Q: What is the target, and where does the binder sit on it?

A: It is an archaeal Roadblock/LC7 domain-containing protein, possibly just one domain of it. The binder, a nanobody, sits against a helix and the neighbouring strand, where charged and hydrophobic side chains lie close together. Every structure and effect here is a prediction, and none rests on binding measurements.

Q: The target sequence is: MLERLFVDLVQHQGVIEATLFESDGFVLYTSSTNGRPPSLSTFEDCRKAMGTNDTMTLVMEEGYVLLRNTPLGILSVKCERAANLGSIRLTLDAISWT

The starting nanobody is: QVQLVETGGGLVQAGGSLRLSCAASGNISIFYGLGWYRQAPGKQRELVAAIRIGGVKFYADSVQGRFTISRDNAKNAVYLQMNSLTPEDTAVYFCNAELQISRNPFDREDYWGQGTQVTVSS

This is the structural model for those sequences.
């Protein structure tokens, strides 16, 4: 069911993976096929960085992570360095959470 | 006891640039995180940008691409370069430092500066 919300996002050029965390850090969804979820300390770092913001961008040497507060939790989208962030953000904004 | 002092605020016209500086009383290389928050009248304080130990930079989407956070360990300073300013950027800007106070990575203590006013005229 959740996979259908993210089909366009995870197929978007430049998107490496997407992970949806609940408020307590439980992984509701991940596009990662290796079966290893992100760590709880990774989730806590994202939550602290966001604070009261609904949208944030992490900038790293290897690429970007787009963060979103959603009704289901925090969505984390790992992107390649060369990714078109504007296009990915439009795809994110098109997701219907109802 | 860590003290943070912001400088570089002021009045600037829309489209202009400012560079905020934050001087720390201690060695900033020991801080887990360094950042800038802002508070506009009648609004909650919000994170603008942060830099973590290891070099990862966090930006609010409203400033990403326009603002750049950096640190200079030799000068014991943190900077926020603000380009393409708009009236919506008008706020008091606060420097923040986060110190890990034990081997537990969740035991962190925040330090705050007094703030510097940034005003962007239309």
């Amino acid at each position: 069911m959740l996979e259908r919300l993210f089909v366009d996002l995870v197929q978007h050029q430049g998107v490496i993976e997407a992970t949806l965390f609940e408020s307590d850090g439980f992984v509701l969804y991940t596009s990662s096929t290796n079966g290893r979820p992100p760590s709880l300390s990774t989730f806590e770092d994202c939550r602290k960085a966001m604070g009261t913001n609904d949208t944030m961008t992490l900038v790293m040497e290897e690429g970007y992570v787009l963060l979103r507060n959603t009704p289901l939790g925090i969505l984390s989208v790992k992107c390649e360095r060369a990714a078109n962030l504007g296009s990915i953000r439009l795809t994110l904004d098109a997701i219907s959470w109802t | 006891q860590v003290q943070l002092v912001e400088t570089g605020g002021g009045l600037v016209q829309a489209g202009g640039s400012l560079r905020l500086s934050c001087a720390a009383s201690g060695n900033i290389s020991i801080f887990y995180g360094l950042g800038w928050y802002r508070q506009a009248p009648g609004k909650q304080r919000e994170l603008v940008a942060a830099i973590r130990i290891g070099g990862v930079k966090f930006y609010a989407d409203s400033v990403q691409g326009r603002f750049t956070i950096s640190r200079d360990n030799a000068k014991n300073a943190v900077y926020l370069q603000m380009n393409s300013l708009t009236p919506e950027d008008t706020a008091v800007y606060f420097c923040n430092a986060e110190l890990q106070i034990s081997r537990n990575p969740f035991d962190r203590e925040d330090y705050w500066g007094q703030g510097t006013q940034v005003t962007v005229s239309s």

Numbering runs sequentially along each chain, with no antibody scheme, and all mutations are in the nanobody. Its Arg52, in CDR2, forms a salt bridge with the target's Asp45. What does Arg52Tyr do?

A: The predicted effect is strongly negative. The mutant cannot be placed reliably on the target. Tyrosine is neutral, so the likely cost is the positive charge that complemented Asp45.

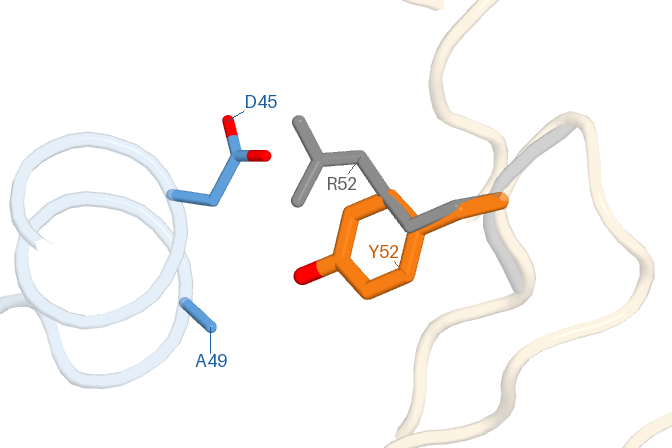
Arg52Tyr laid onto the earlier pose near target Asp45 and Ala49, with the old side chain gray, the new one orange and target residues blue. In every panel, a dashed line is a polar contact in that particular model; the text goes by what most predictions agree on, which may be fewer bonds.

Q: Phe58, also in CDR2, rests against the target's Ala49 and Leu58. How does Phe58Ile fare?

A: This mutant is predicted to bind more weakly. Isoleucine reaches the same residues, while the nanobody's Phe106 loses touch with target Ser41. A smaller, branched side chain probably fills this hydrophobic patch less well than a flat ring.

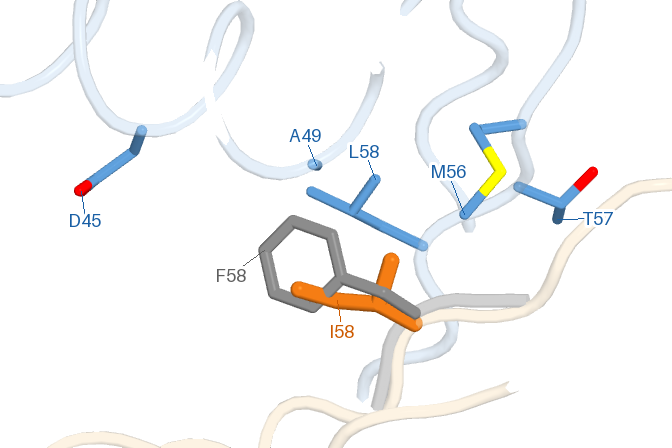
Phe58Ile with target Asp45, Ala49, Met56, Thr57 and Leu58.

Q: What if Arg52Met replaces the arginine paired with target Asp45?

A: Predicted binding is much weaker, and no dependable complex emerges. Methionine is long and flexible like arginine but uncharged, which suggests that reach alone is insufficient.

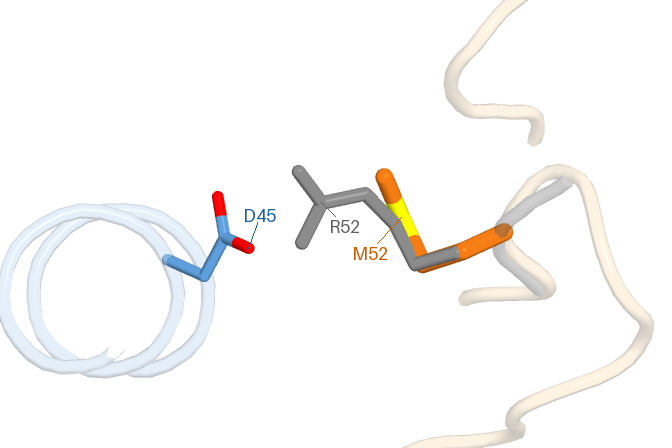
Arg52Met laid onto the earlier pose beside target Asp45.

Q: In CDR3, Arg108 also forms a salt bridge with target Asp45, while lying near the target's positive Lys48. What about Arg108Ser?

A: The predicted effect is about neutral, and the mutation is not kept. Serine hydrogen-bonds to Lys48, as does the backbone of nanobody Pro105. Phe106 gains target Arg47 and Lys48 but leaves Ser41, and the nanobody's Leu47 leaves target Ala49. New contacts and relief from repulsion may offset the lost salt bridge.

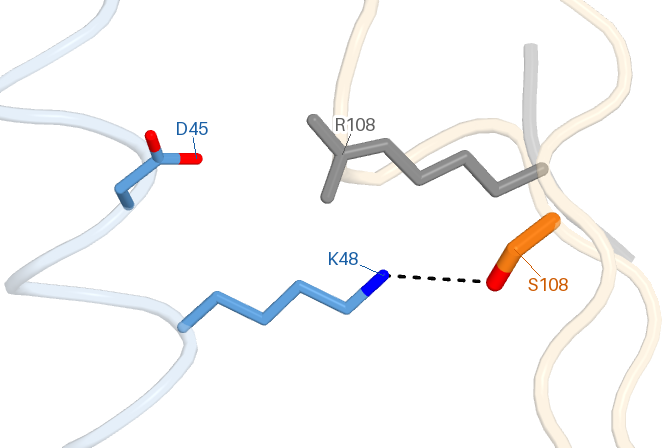
Arg108Ser with target Asp45 and Lys48.

Q: And serine at the other arginine bridging to target Asp45, Arg52Ser?

A: Here the predicted effect is strongly negative, with the binding position left uncertain. Serine has neither arginine's charge nor its length. Arginines that share a partner apparently need not matter equally.

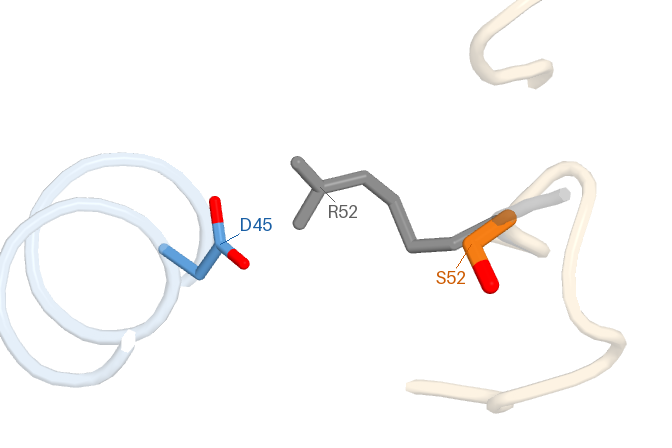
Arg52Ser laid onto the earlier pose beside target Asp45.

Q: Phe106 in CDR3 lies against the target's Ser41 and Glu44. What follows from Phe106Pro?

A: Predicted binding is essentially unchanged, so the working design stays as it is. Proline makes no consistent contact with the target. The phenylalanine may contribute little, or proline's stiffening of the loop may compensate.

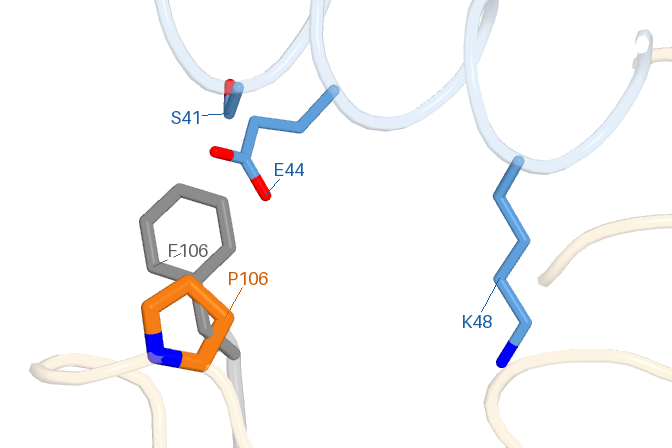
Phe106Pro with target Ser41, Glu44 and Lys48.

Q: Arg108Lys keeps a positive charge at the position that pairs with target Asp45 and lies near Lys48. What is the outcome?

A: The mutant is predicted to bind more weakly, and its placement is unreliable. Lysine might retain the repulsion from Lys48 while pairing less well with Asp45, whereas serine removes the charge altogether. Without a trustworthy structure, that remains a guess.

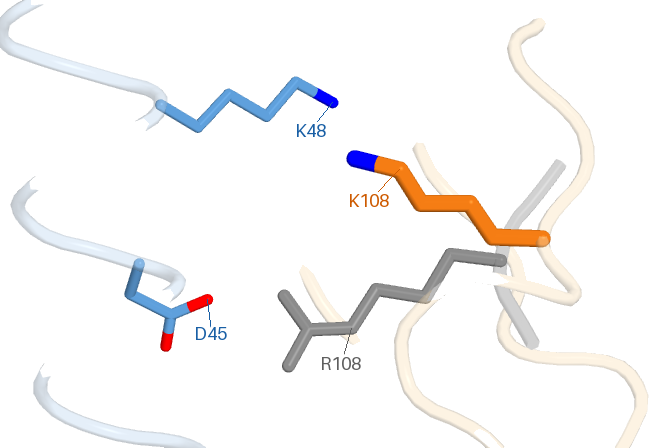
Arg108Lys with target Asp45 and Lys48.

Q: How does Arg52His do in place of the salt bridge to target Asp45?

A: Its predicted effect is strongly negative, and the model settles on no convincing arrangement. Histidine is shorter and mostly uncharged at neutral pH. Like tyrosine, methionine and serine, it probably cannot supply the charge pairing this position needs.

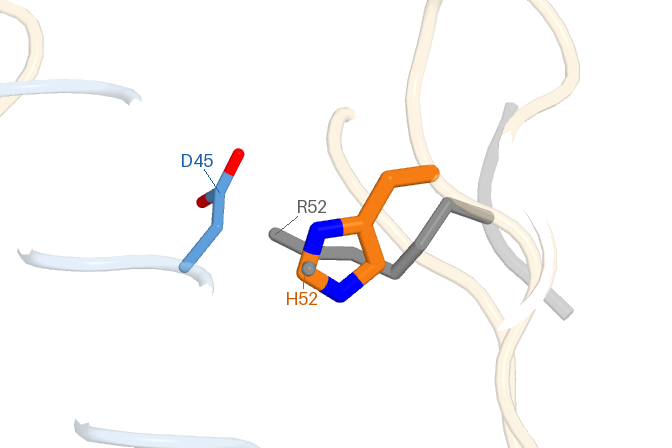
Arg52His beside target Asp45.

Q: Phe58Asp puts an acid where the ring meets target Ala49 and Leu58. What happens?

A: Much weaker binding is predicted, with no reliable fit to the target. Burying a charge against hydrophobic residues is costly, and the target's nearby Asp45 could repel it too.

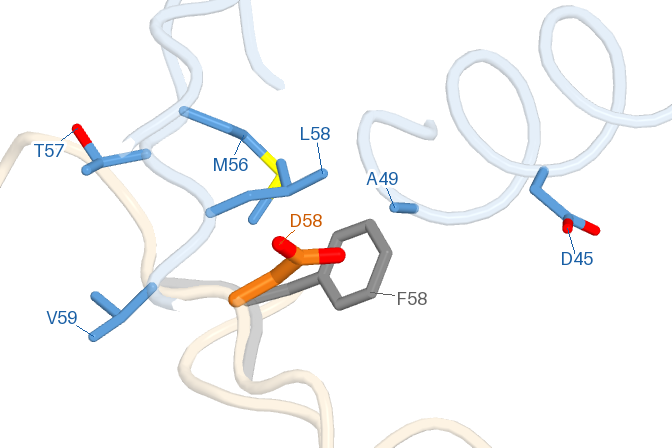
Phe58Asp laid onto the earlier pose near target Asp45, Ala49, Met56, Thr57, Leu58 and Val59.

Q: What about Phe58Leu, against that same Ala49 and Leu58 patch?

A: The predicted effect is negative. Leucine keeps both partners, as isoleucine does. Hydrophobicity seems to preserve the arrangement, but the ring's broader surface probably fits better.

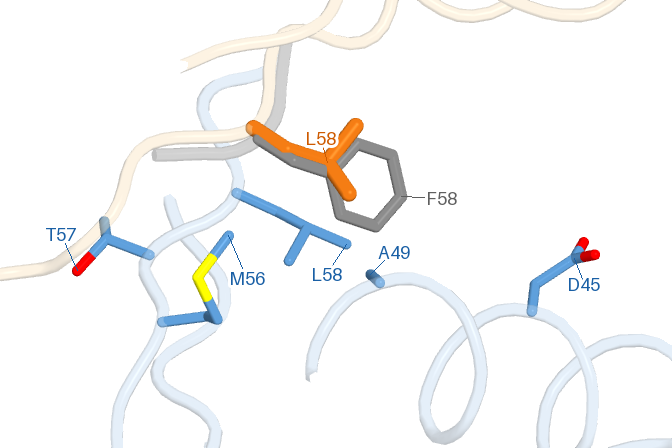
Phe58Leu with target Asp45, Ala49, Met56, Thr57 and Leu58.

Q: Tyr32 in CDR1 hydrogen-bonds to target Asp45. What does removing its hydroxyl with Tyr32Phe do?

A: This mutant is predicted to bind more weakly. Phenylalanine only grazes Asp45, although the nanobody's Asp61 gains a hydrogen bond to target Thr55. A rigid ring may sit poorly beside the acid once it has no hydroxyl to offer.

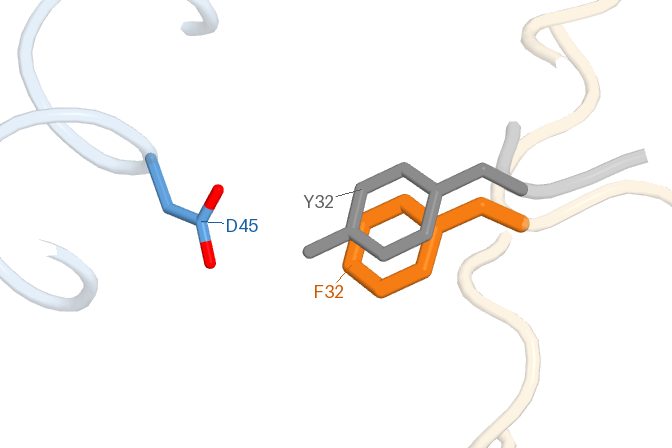
Tyr32Phe beside target Asp45.

Q: Val56 in CDR2 nestles against the target's Leu58 and Met60. How does Val56Phe turn out?

A: The predicted effect is negative, and the mutant's position on the target is doubtful. Both residues are hydrophobic, so size or shape is the likelier issue: the ring may crowd a space that suits valine.

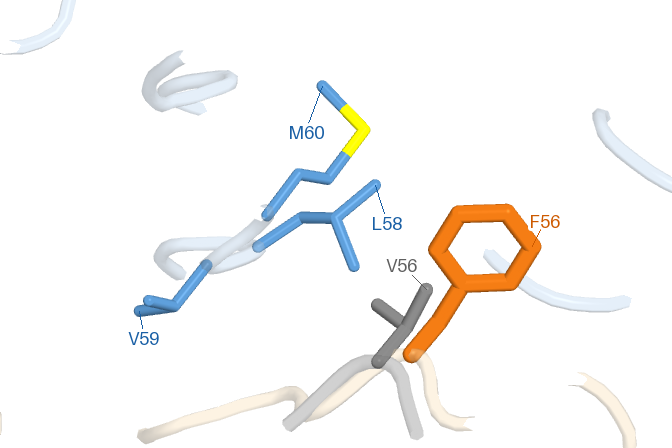
Val56Phe with target Leu58, Val59 and Met60.

Q: Tyr59 in CDR2 makes a backbone-to-backbone hydrogen bond with target Thr57 and leans on target Val59. What about Tyr59Phe?

A: The mutant is predicted to bind more tightly and becomes the working design. Phenylalanine keeps both interactions, so the contacts do not explain the gain. Possibly a ring without a hydroxyl is better suited to lying beside valine.

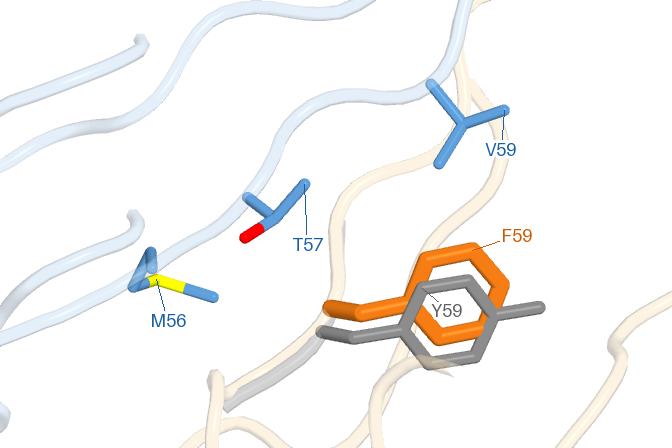
Tyr59Phe with target Met56, Thr57 and Val59.

Q: In this working design, Tyr32 both touches and hydrogen-bonds to target Asp45. What does Tyr32Met do?

A: The predicted effect is positive, and the mutation is carried forward. Methionine hardly meets Asp45, but the nanobody's Phe58 now touches it, and Arg108 reaches target Glu44. Meanwhile Asp61 loses hydrogen bonds to the backbone of target Thr55 and Met56, and Phe106 leaves Ser41. Both methionine and phenylalanine give up the hydrogen bond to Asp45, so the difference may be that a flexible chain lets its neighbours settle where a rigid ring does not.

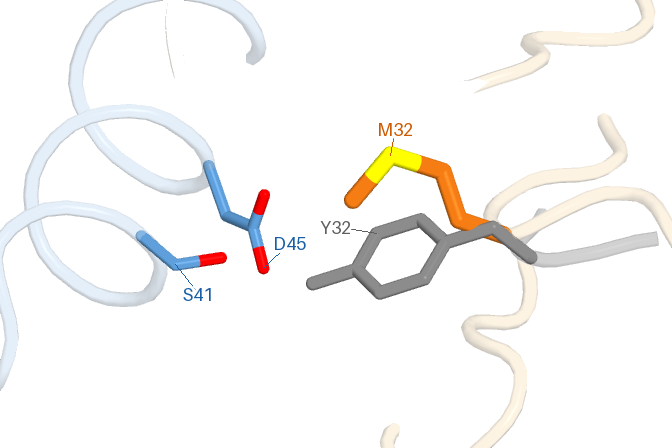
Tyr32Met with target Ser41 and Asp45.

Q: Phe106 now touches just Glu44 on the target. What is the effect of Phe106Tyr?

A: Tighter binding is predicted, and this mutation joins the working design. Tyrosine still lies against Glu44. Elsewhere, the backbone of nanobody Leu47 hydrogen-bonds to target Thr52, Arg52 presses closer to Asp45, and Asp61 regains its bond to the Met56 backbone. The hydroxyl has no evident partner, so the benefit may come from a small shift in how the nanobody sits.

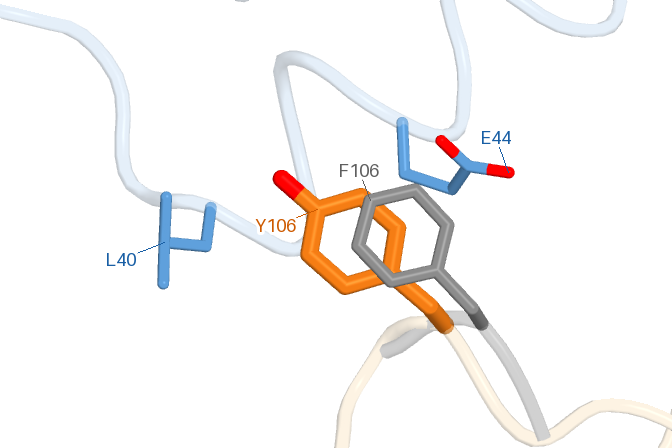
Phe106Tyr with target Leu40 and Glu44.

Q: At this stage Phe58 contacts target Asp45, Cys46, Ala49, Met56 and Leu58. How does Phe58Ile fare in this setting?

A: The predicted effect is strongly negative. Isoleucine retains only Ala49 and Leu58. Nanobody Leu47 loses its bond to target Thr52, which the backbone of nanobody Arg45 takes up, and Arg52 lies less snugly against Asp45. The nanobody's Glu98 moves away from that like-charged Asp45, evidently too little compensation. The penalty is larger than before, probably because the ring now has more contacts to lose.

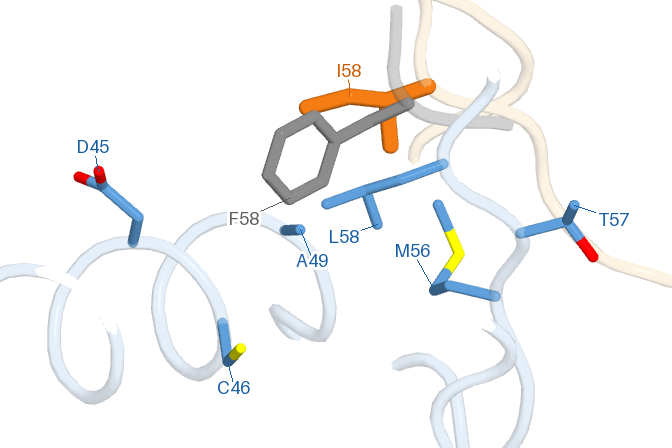
Phe58Ile with target Asp45, Cys46, Ala49, Met56, Thr57 and Leu58.

Q: Lys57 in CDR2 pairs its backbone with that of target Val59. What does Lys57Trp do?

A: This mutant is predicted to bind much more weakly. Tryptophan spreads over target Val59, Met60 and Glu61, but the backbone hydrogen bond is gone. Nanobody Gln44 comes to touch target Thr52, while Leu47 loses its bond to Thr52, Asp61 its bond to Met56, and Tyr106 its contact with Glu44. The bulky ring seems to win local contact by disturbing the strand pairing.

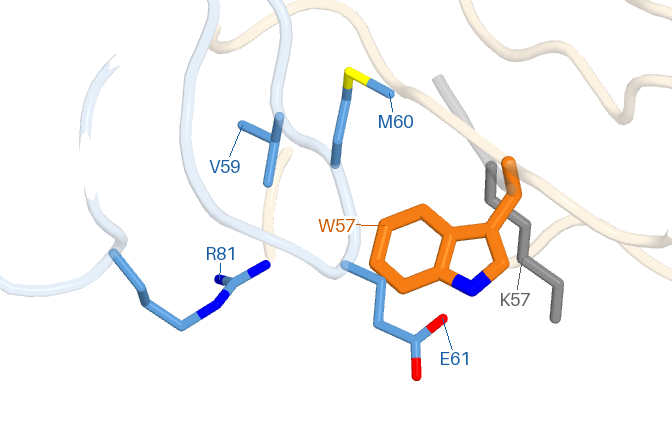
Lys57Trp, with the old binder laid onto the new pose, near target Val59, Met60, Glu61 and Arg81.

Q: Tyr106 rests on target Glu44. What about Tyr106Asp?

A: The predicted effect is strongly negative. Aspartate holds no lasting target contact. Nanobody Leu47 loses its bond to Thr52, Arg52 and Phe58 lose their close fit against Asp45, and Arg108 ends up near the like-charged Lys48. Proline also lacks contacts here yet is tolerated in the starting design, so repulsion from Glu44 is a plausible cause.

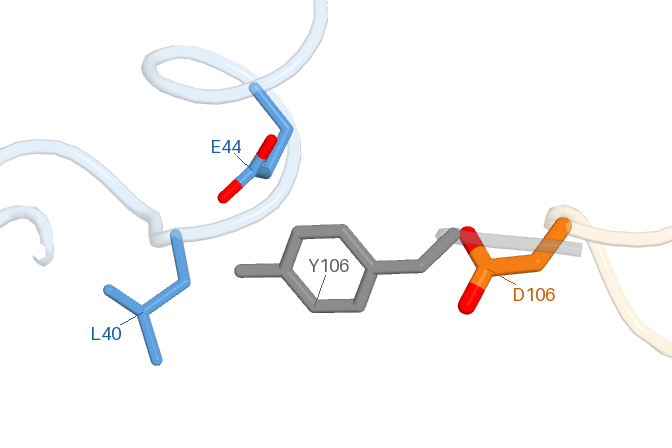
Tyr106Asp with target Leu40 and Glu44.

Q: Which design comes out best overall?

A: The one carrying Tyr32Met, Tyr59Phe and Phe106Tyr. It is predicted to bind much more tightly than the starting nanobody, and its interface is modelled with confidence.

Its sequence is: QVQLVETGGGLVQAGGSLRLSCAASGNISIFMGLGWYRQAPGKQRELVAAIRIGGVKFFADSVQGRFTISRDNAKNAVYLQMNSLTPEDTAVYFCNAELQISRNPYDREDYWGQGTQVTVSS

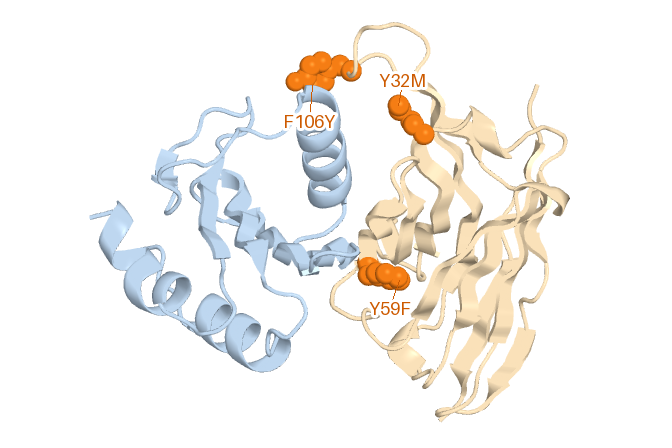
The final complex, with the target pale blue, the nanobody pale orange and the side chains that differ from the start as orange spheres.

Q: What does this target want from a binder?

A: The predictions favor an interface built around CDR2. Arginine at 52 pairs with target Asp45, and phenylalanine at 58 covers the patch between helix and strand. Lys57 and Phe59 pair backbones with that strand, and compact Val56 fits against target Leu58 and Met60. Phenylalanine is preferred to tyrosine at 59, and flexible methionine to either ring at 32.

In CDR3, tyrosine is favored at 106, beside target Glu44. Position 108 accepts arginine or, in the starting design, serine, but lysine does worse. Other nanobody contacts appear in the final model but are untested by mutation: Glu98 and Asp110 form salt bridges with target Lys48, framework Asp61 does so with Arg68 and Arg89, and Leu47 lies against Ala49 and Met56.

The predictions argue against removing the charge at 52, shrinking the ring at 58, introducing bulky aromatics at 56 or 57, and placing aspartate at 58 or 106, close to the target's own acidic residues.